# Editing a minibinder against an FHA domain-containing protein

The target is an FHA domain-containing protein from a Candidatus Melainabacteria bacterium.

Target sequence: MPNSQVYLVLSETNEMFAITCPATIGSDRKSDVVLEHPYPEPIQVSITEADGKYQAKIEQGSFKAKSKIGIFPITVWTTINGKPLKSDMPLEEGDCLKIGENIYWFTLNAHDPPV

Starting binder: SERRRRERRVARLRRELRALRARLEGGARLDPDEARAALRLLGDFARDQFELGREIPEEDQDVLKEIFREAMRALA

A model of the two together, with the target as the first chain:
Amino acid sequence: MPNSQVYLVLSETNEMFAITCPATIGSDRKSDVVLEHPYPEPIQVSITEADGKYQAKIEQGSFKAKSKIGIFPITVWTTINGKPLKSDMPLEEGDCLKIGENIYWFTLNAHDPPV
Amino acid sequence: SERRRRERRVARLRRELRALRARLEGGARLDPDEARAALRLLGDFARDQFELGREIPEEDQDVLKEIFREAMRALA
């Protein structure tokens, strides 16, 4: 039986989000996973599955954005393992998906989060 | 400087993660509390690397993935 359910583990809290591909992560409240920390512009990342392989891409927004905090702007990035998400990129077990200040670990294994 | 402190922290975290990976390869398994601590180490390392504007090198990715796999097993 095919299983397109995957999980994102928020690094900060270890909270696990179960999602079914195709799924969205982003600033929009209708996203399957809504960012806990804001991104300086609207952003939506999708995770899709084909033939047991997963890919992520930015559907809306940019992998690089400027945060307007104080007088010195800070560049905020969207990456997989630190590599900017410029186009479709493979996403594998244990990869680190960063969307600005939101850092997720990607996993295919279904585990209940501990309390 | 802030960058210097972050670089020192990354170096320390890398050593801790490599030491943990070596223990796992030697047969150690994590209990749930150790797994949570391991996940915190992973997150701290990744965050500091990204704040320095760095990718996680493939060698380090292998270390992190091995630890992550064990931590998730322990928390299942």

All structures and outcomes here are computed rather than measured, so every statement about binding is a prediction.

## L39→S/M72→Y

Q: How does the binder with L39→S/M72→Y compare with the starting design, the first baseline?

A: It ranks far worse. On helix 2, serine replaces leucine's packing against target N14 with a hydrogen bond. On helix 3, methionine lay against target H111, whereas tyrosine meets V9, M16 and A110. New contacts evidently need not help, though neither edit can be blamed alone.

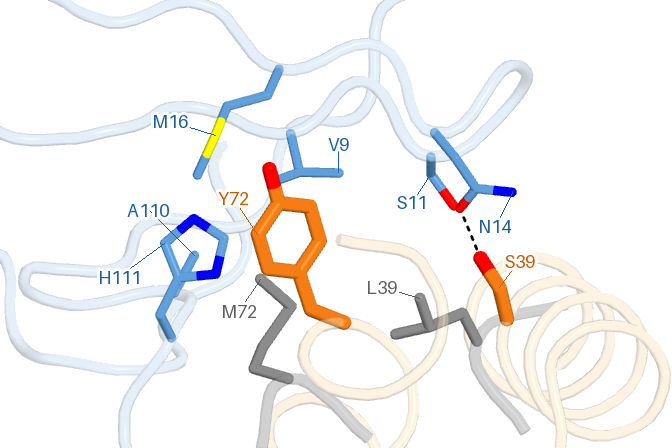
L39→S/M72→Y is shown near target V9, N14, M16 and H111, with old side chains gray, new ones orange and target residues blue. Each close-up shows one of several predicted models, with close polar atoms joined by dashes; the discussion ignores those that don't recur across predictions.

## R36→H/F50→V

Q: What does R36→H/F50→V do on helix 2?

A: The pair is predicted to impair binding. Binder position 36 only grazes the target either way. F50 spreads across target N81, G82, C96, K98 and I103, of which valine keeps only K98 and I103. Shorter reach is a plausible cause, but this step does not isolate it.

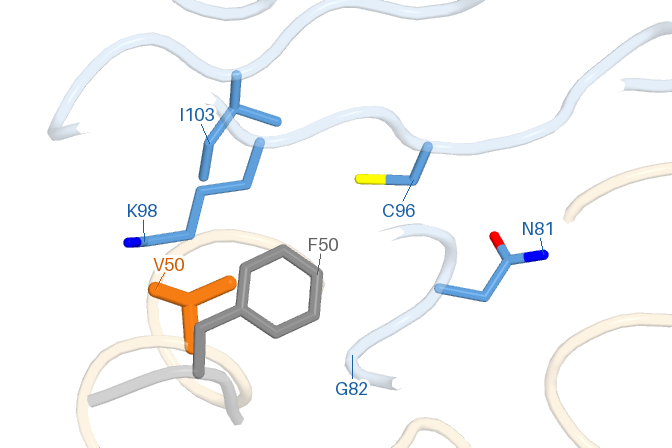
F50→V is shown with target N81, G82, C96, K98 and I103.

## K65→R

Q: How does the charge-preserving edit K65→R fare on helix 3?

A: It ranks worse. Arginine keeps lysine's packing against target G94 and its salt bridge to D95, and adds a hydrogen bond to the target's E93 backbone. These contacts do not explain the decline.

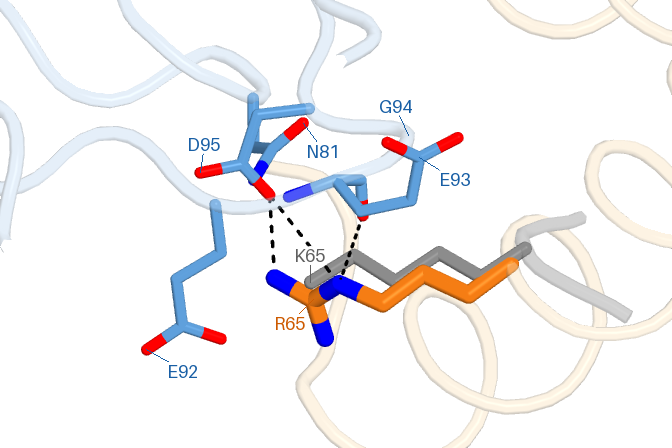
K65→R appears beside target E93, G94 and D95.

## L39→T/A46→I

Q: What follows from L39→T/A46→I on helix 2?

A: The design ranks far worse. In the baseline, L39 meets target N14 and A46 meets target W105, but the variant cannot be placed reliably. Both new side chains are β-branched, which helices tend to disfavor, so either could contribute.

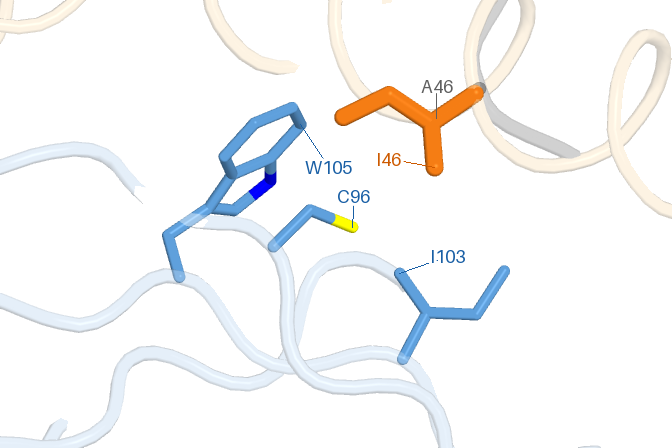
A46→I is laid onto the earlier design's pose, near target C96, I103 and W105.

## G43→H/E66→R

Q: Where does G43→H/E66→R rank?

A: It ranks better and becomes the baseline, with both edits carried forward. On helix 2, glycine scarcely reaches target S11 and W105, while histidine hydrogen-bonds to S11 and packs against S11 and E12. Position 66 on helix 3 has no stable target contact before or after. Histidine's fit to this polar loop is the likelier cause, although R66 may contribute.

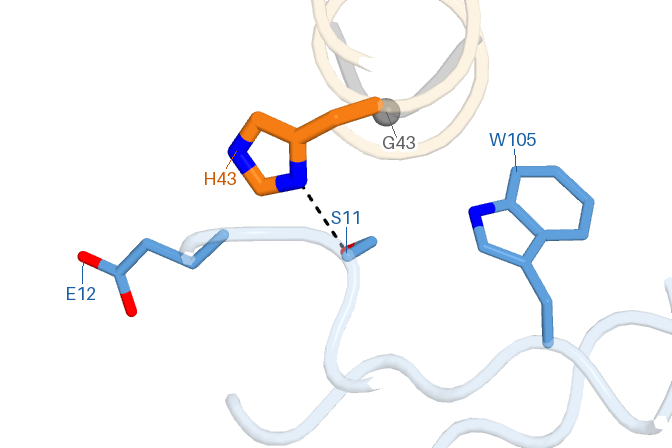
G43→H is shown with target S11, E12 and W105.

## R47→E/F68→W

Q: How does R47→E/F68→W compare with this baseline?

A: It ranks far worse. On helix 2, glutamate packs against target I103, which arginine only brushed. On helix 3, tryptophan keeps target W105 and T107 but trades G94 for V9. Binder L42 and A46 lose their packing against W105, so the larger ring may disturb the fit, though the charge reversal could also matter.

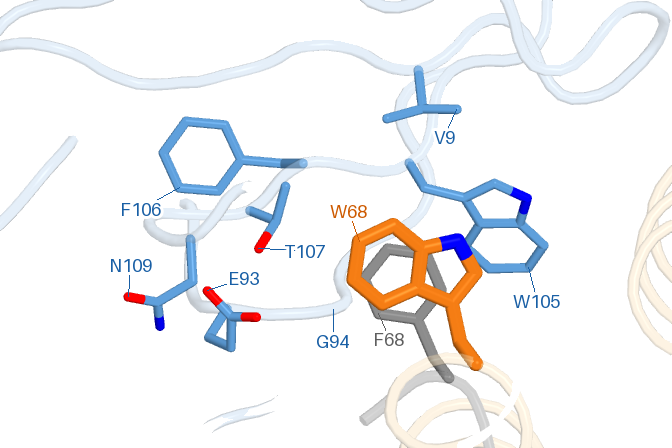
F68→W appears among target V9, G94, W105 and T107.

## L42→I/Q61→H

Q: What is the effect of L42→I/Q61→H?

A: Together they are predicted to impair binding greatly. Isoleucine on helix 2 still rests against target W105. Histidine on helix 3 stays against target N81 but lacks glutamine's hydrogen bond to it. The lost amide pairing or the altered branching at binder position 42 could be responsible.

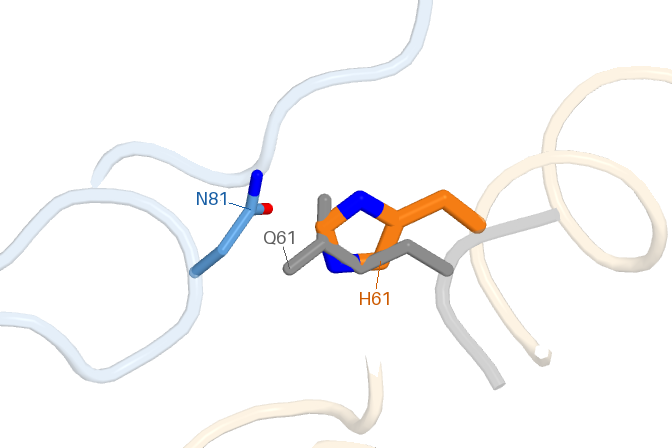
Q61→H is shown beside target N81.

## L42→A

Q: What happens with L42→A alone?

A: The variant ranks worse. Leucine packs against target W105, which alanine hardly reaches. This suggests that hydrophobic cover from helix 2 over the indole ring is useful.

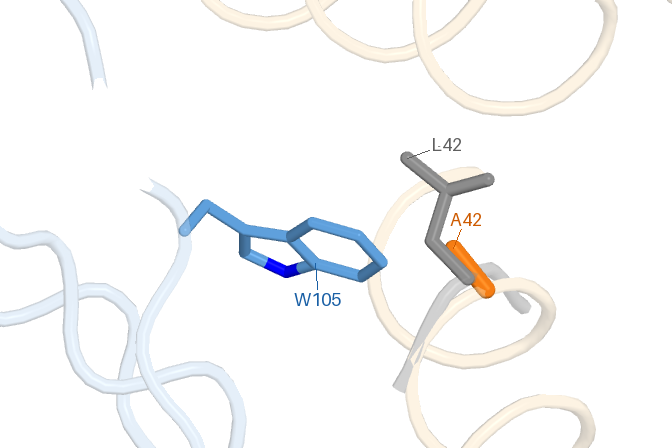
L42→A is shown next to target W105.

## F50→W/A76→K

Q: How does F50→W/A76→K fare?

A: It ranks far worse. In the baseline, F50 occupies the patch around target G82 and K98, while the terminal A76 only skims target A110, H111 and D112. The variant has no dependable placement, so contacts cannot separate the two edits.

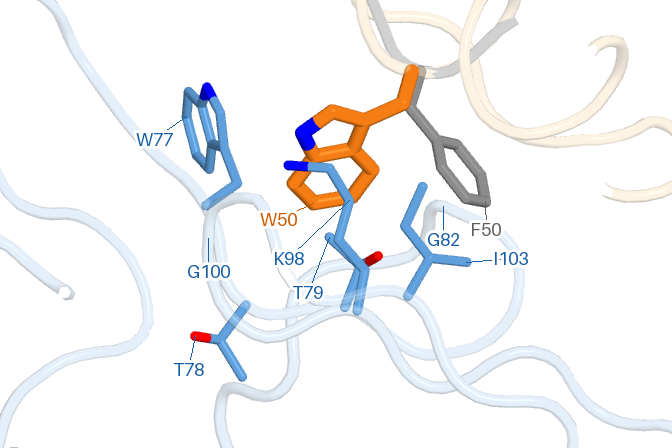
F50→W is overlaid on the earlier design's pose, near target G82, K98 and I103.

## H43→S

Q: What does H43→S, a change to a smaller polar residue, do?

A: It is predicted to impair binding sharply. Serine hydrogen-bonds to target W105 but gives up histidine's contacts with target S11 and E12, and binder L64 loses its packing against W105. A hydrogen bond elsewhere apparently cannot replace engagement of that loop.

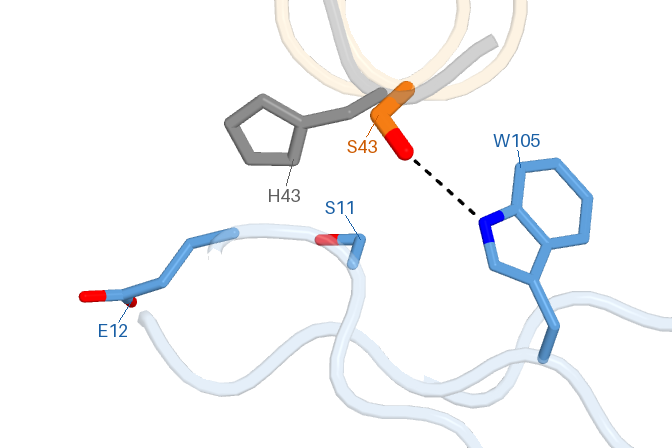
H43→S appears with target S11, E12 and W105.

## F50→W

Q: Where does F50→W rank on its own?

A: It ranks far worse, so tryptophan is enough to cause a large drop without A76→K. Again, no reliable bound arrangement emerges. The fused rings may be too bulky for the site that phenylalanine fills.

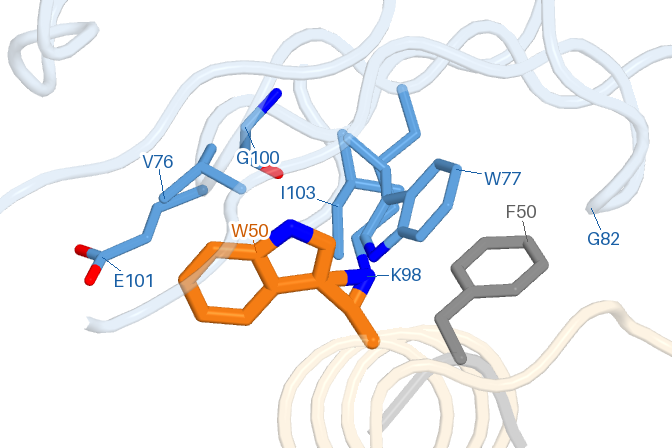
F50→W is shown near target W77, G82, K98 and I103.

## H43→L

Q: How does the hydrophobic edit H43→L fare?

A: The design ranks far worse, and its placement is too uncertain to assign contacts. Leucine cannot reproduce histidine's hydrogen bond to target S11, and probably suits that polar loop poorly.

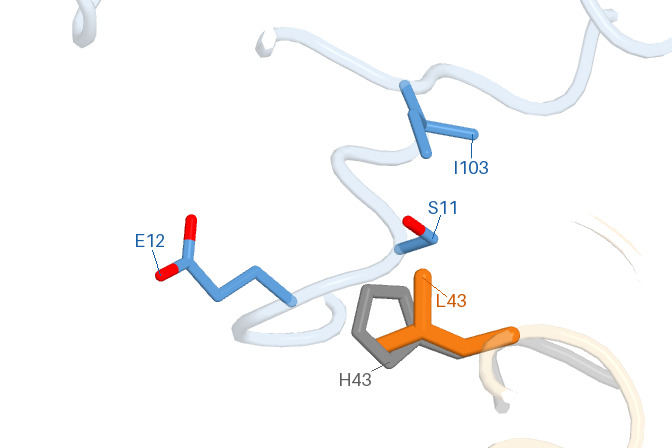
H43→L appears near target S11, E12 and I103.

## F68→N

Q: What comes of F68→N on helix 3?

A: It is predicted to impair binding. Phenylalanine covers target G94, W105 and T107, while asparagine retains only W105. Binder M72 also shifts from target H111 to V9. A small polar side chain seems to cover this surface less effectively.

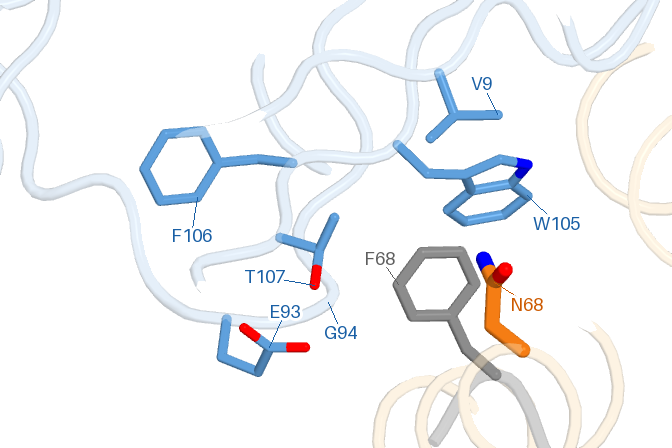
F68→N is shown with target V9, G94, W105 and T107.

## F50→M

Q: How does F50→M compare with the baseline?

A: It ranks about the same, and the baseline keeps F50. Methionine loses target N81 and C96 but holds G82, K98 and I103, while binder R47 regains packing against I103. A long, flexible hydrophobic chain can apparently stand in for the ring.

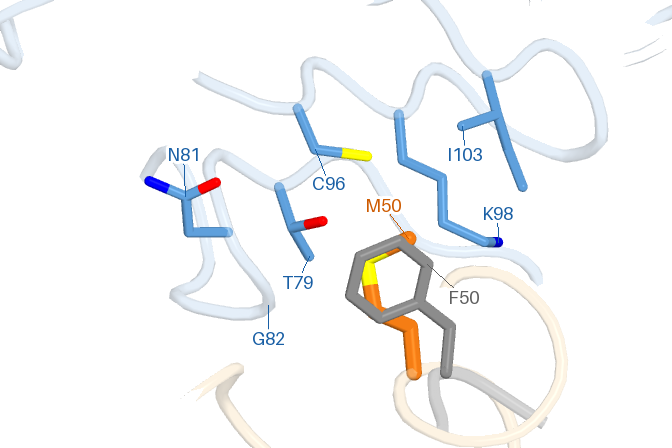
F50→M appears among target N81, G82, C96, K98 and I103.

## L39→K

Q: What does adding a charge with L39→K do?

A: Predicted binding is essentially unchanged, and L39 stays. Lysine packs against target N14 as leucine does, perhaps through its aliphatic stem. Binder F50 loses its packing against target I103 without evident net cost.

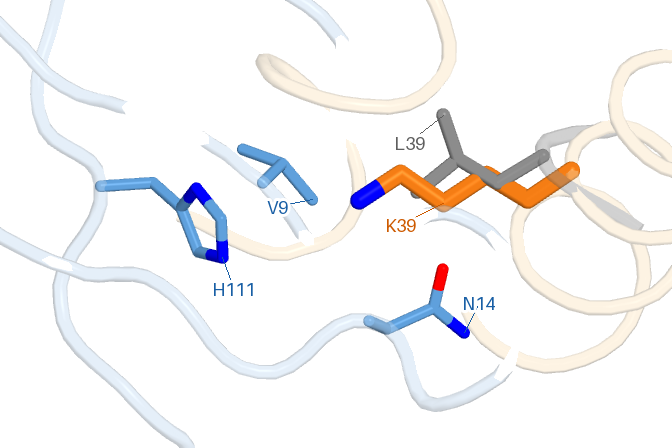
L39→K is shown with target V9, N14 and H111.

## H43→F

Q: How does H43→F, which swaps one ring for another, rank?

A: It ranks worse. Phenylalanine preserves the packing against target S11 and E12 but loses the hydrogen bond to S11. The drop is smaller than with serine or leucine, suggesting that both a flat ring and its polarity count.

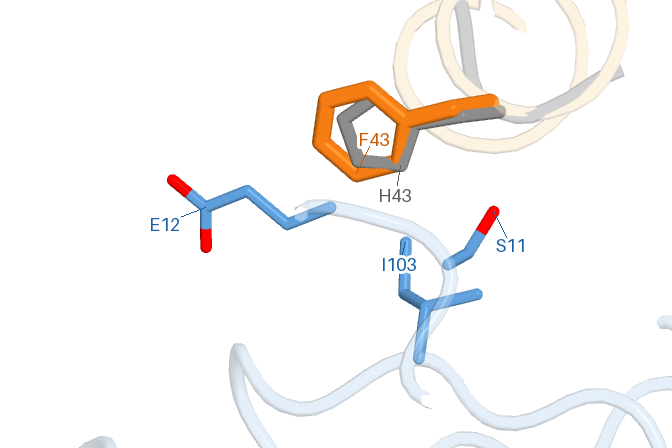
H43→F appears beside target S11, E12 and I103.

## A46→L

Q: What is the effect of A46→L on helix 2?

A: It is predicted to improve binding and joins the baseline. Alanine packs only against target W105, while leucine also reaches C96 and I103, probably filling spare hydrophobic space. Binder H43 gains a hydrogen bond to the target's E12 backbone, and binder M72 loses its packing against target H111. Leucine may suit this helix better than isoleucine, but A46→I is tried only alongside L39→T.

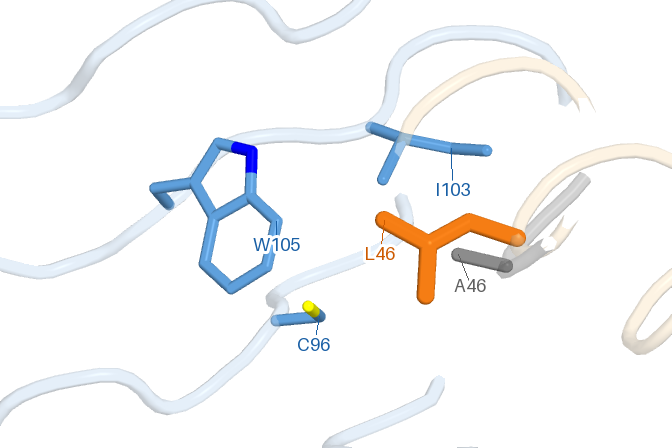
A46→L is shown with target C96, I103 and W105.

## The resulting design

The best design carries G43→H/A46→L/E66→R and ranks far better than the start, with a confidently predicted interface.

Final binder: SERRRRERRVARLRRELRALRARLEGGARLDPDEARAALRLLHDFLRDQFELGREIPEEDQDVLKRIFREAMRALA

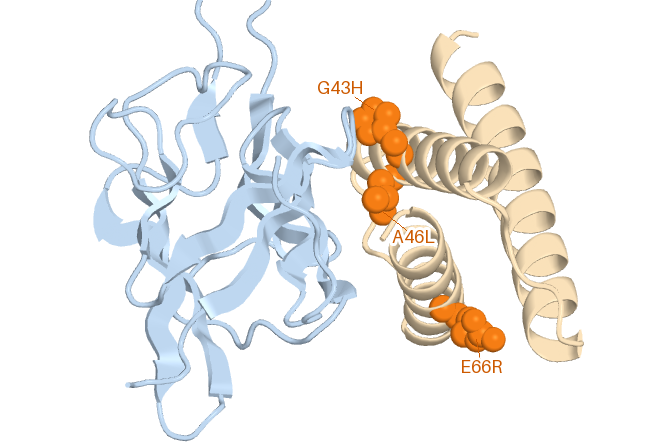
The whole final complex shows the target in pale blue and the binder in pale orange, with the side chains from G43→H/A46→L/E66→R as orange spheres.

## What this target wants from a binder

The predictions favor hydrophobic cover over the target's strands around C96, I103, W105 and T107. The binder supplies it with leucines at 42, 46 and 64 and phenylalanine at 68. Binder position 50 extends that cover toward target G82 and K98, and accepts phenylalanine or methionine.

At the target's loops, the predictions favor well-placed polar groups. Histidine is the best residue tried at binder position 43, where it combines ring packing with hydrogen bonds to target S11 and E12. Binder Q61 and the backbone of I56 hydrogen-bond to target N81, though no step isolates either. Binder position 39 tolerates leucine or lysine.

The predictions argue against alanine at binder position 42, serine, leucine or phenylalanine at 43, tryptophan at 50, arginine at 65 and asparagine at 68. Valine at 50, isoleucine at 46, histidine at 61 and tryptophan at 68 are suspect only from paired edits. Added bulk or an extra hydrogen bond appears to help only where its shape and chemistry match the target surface.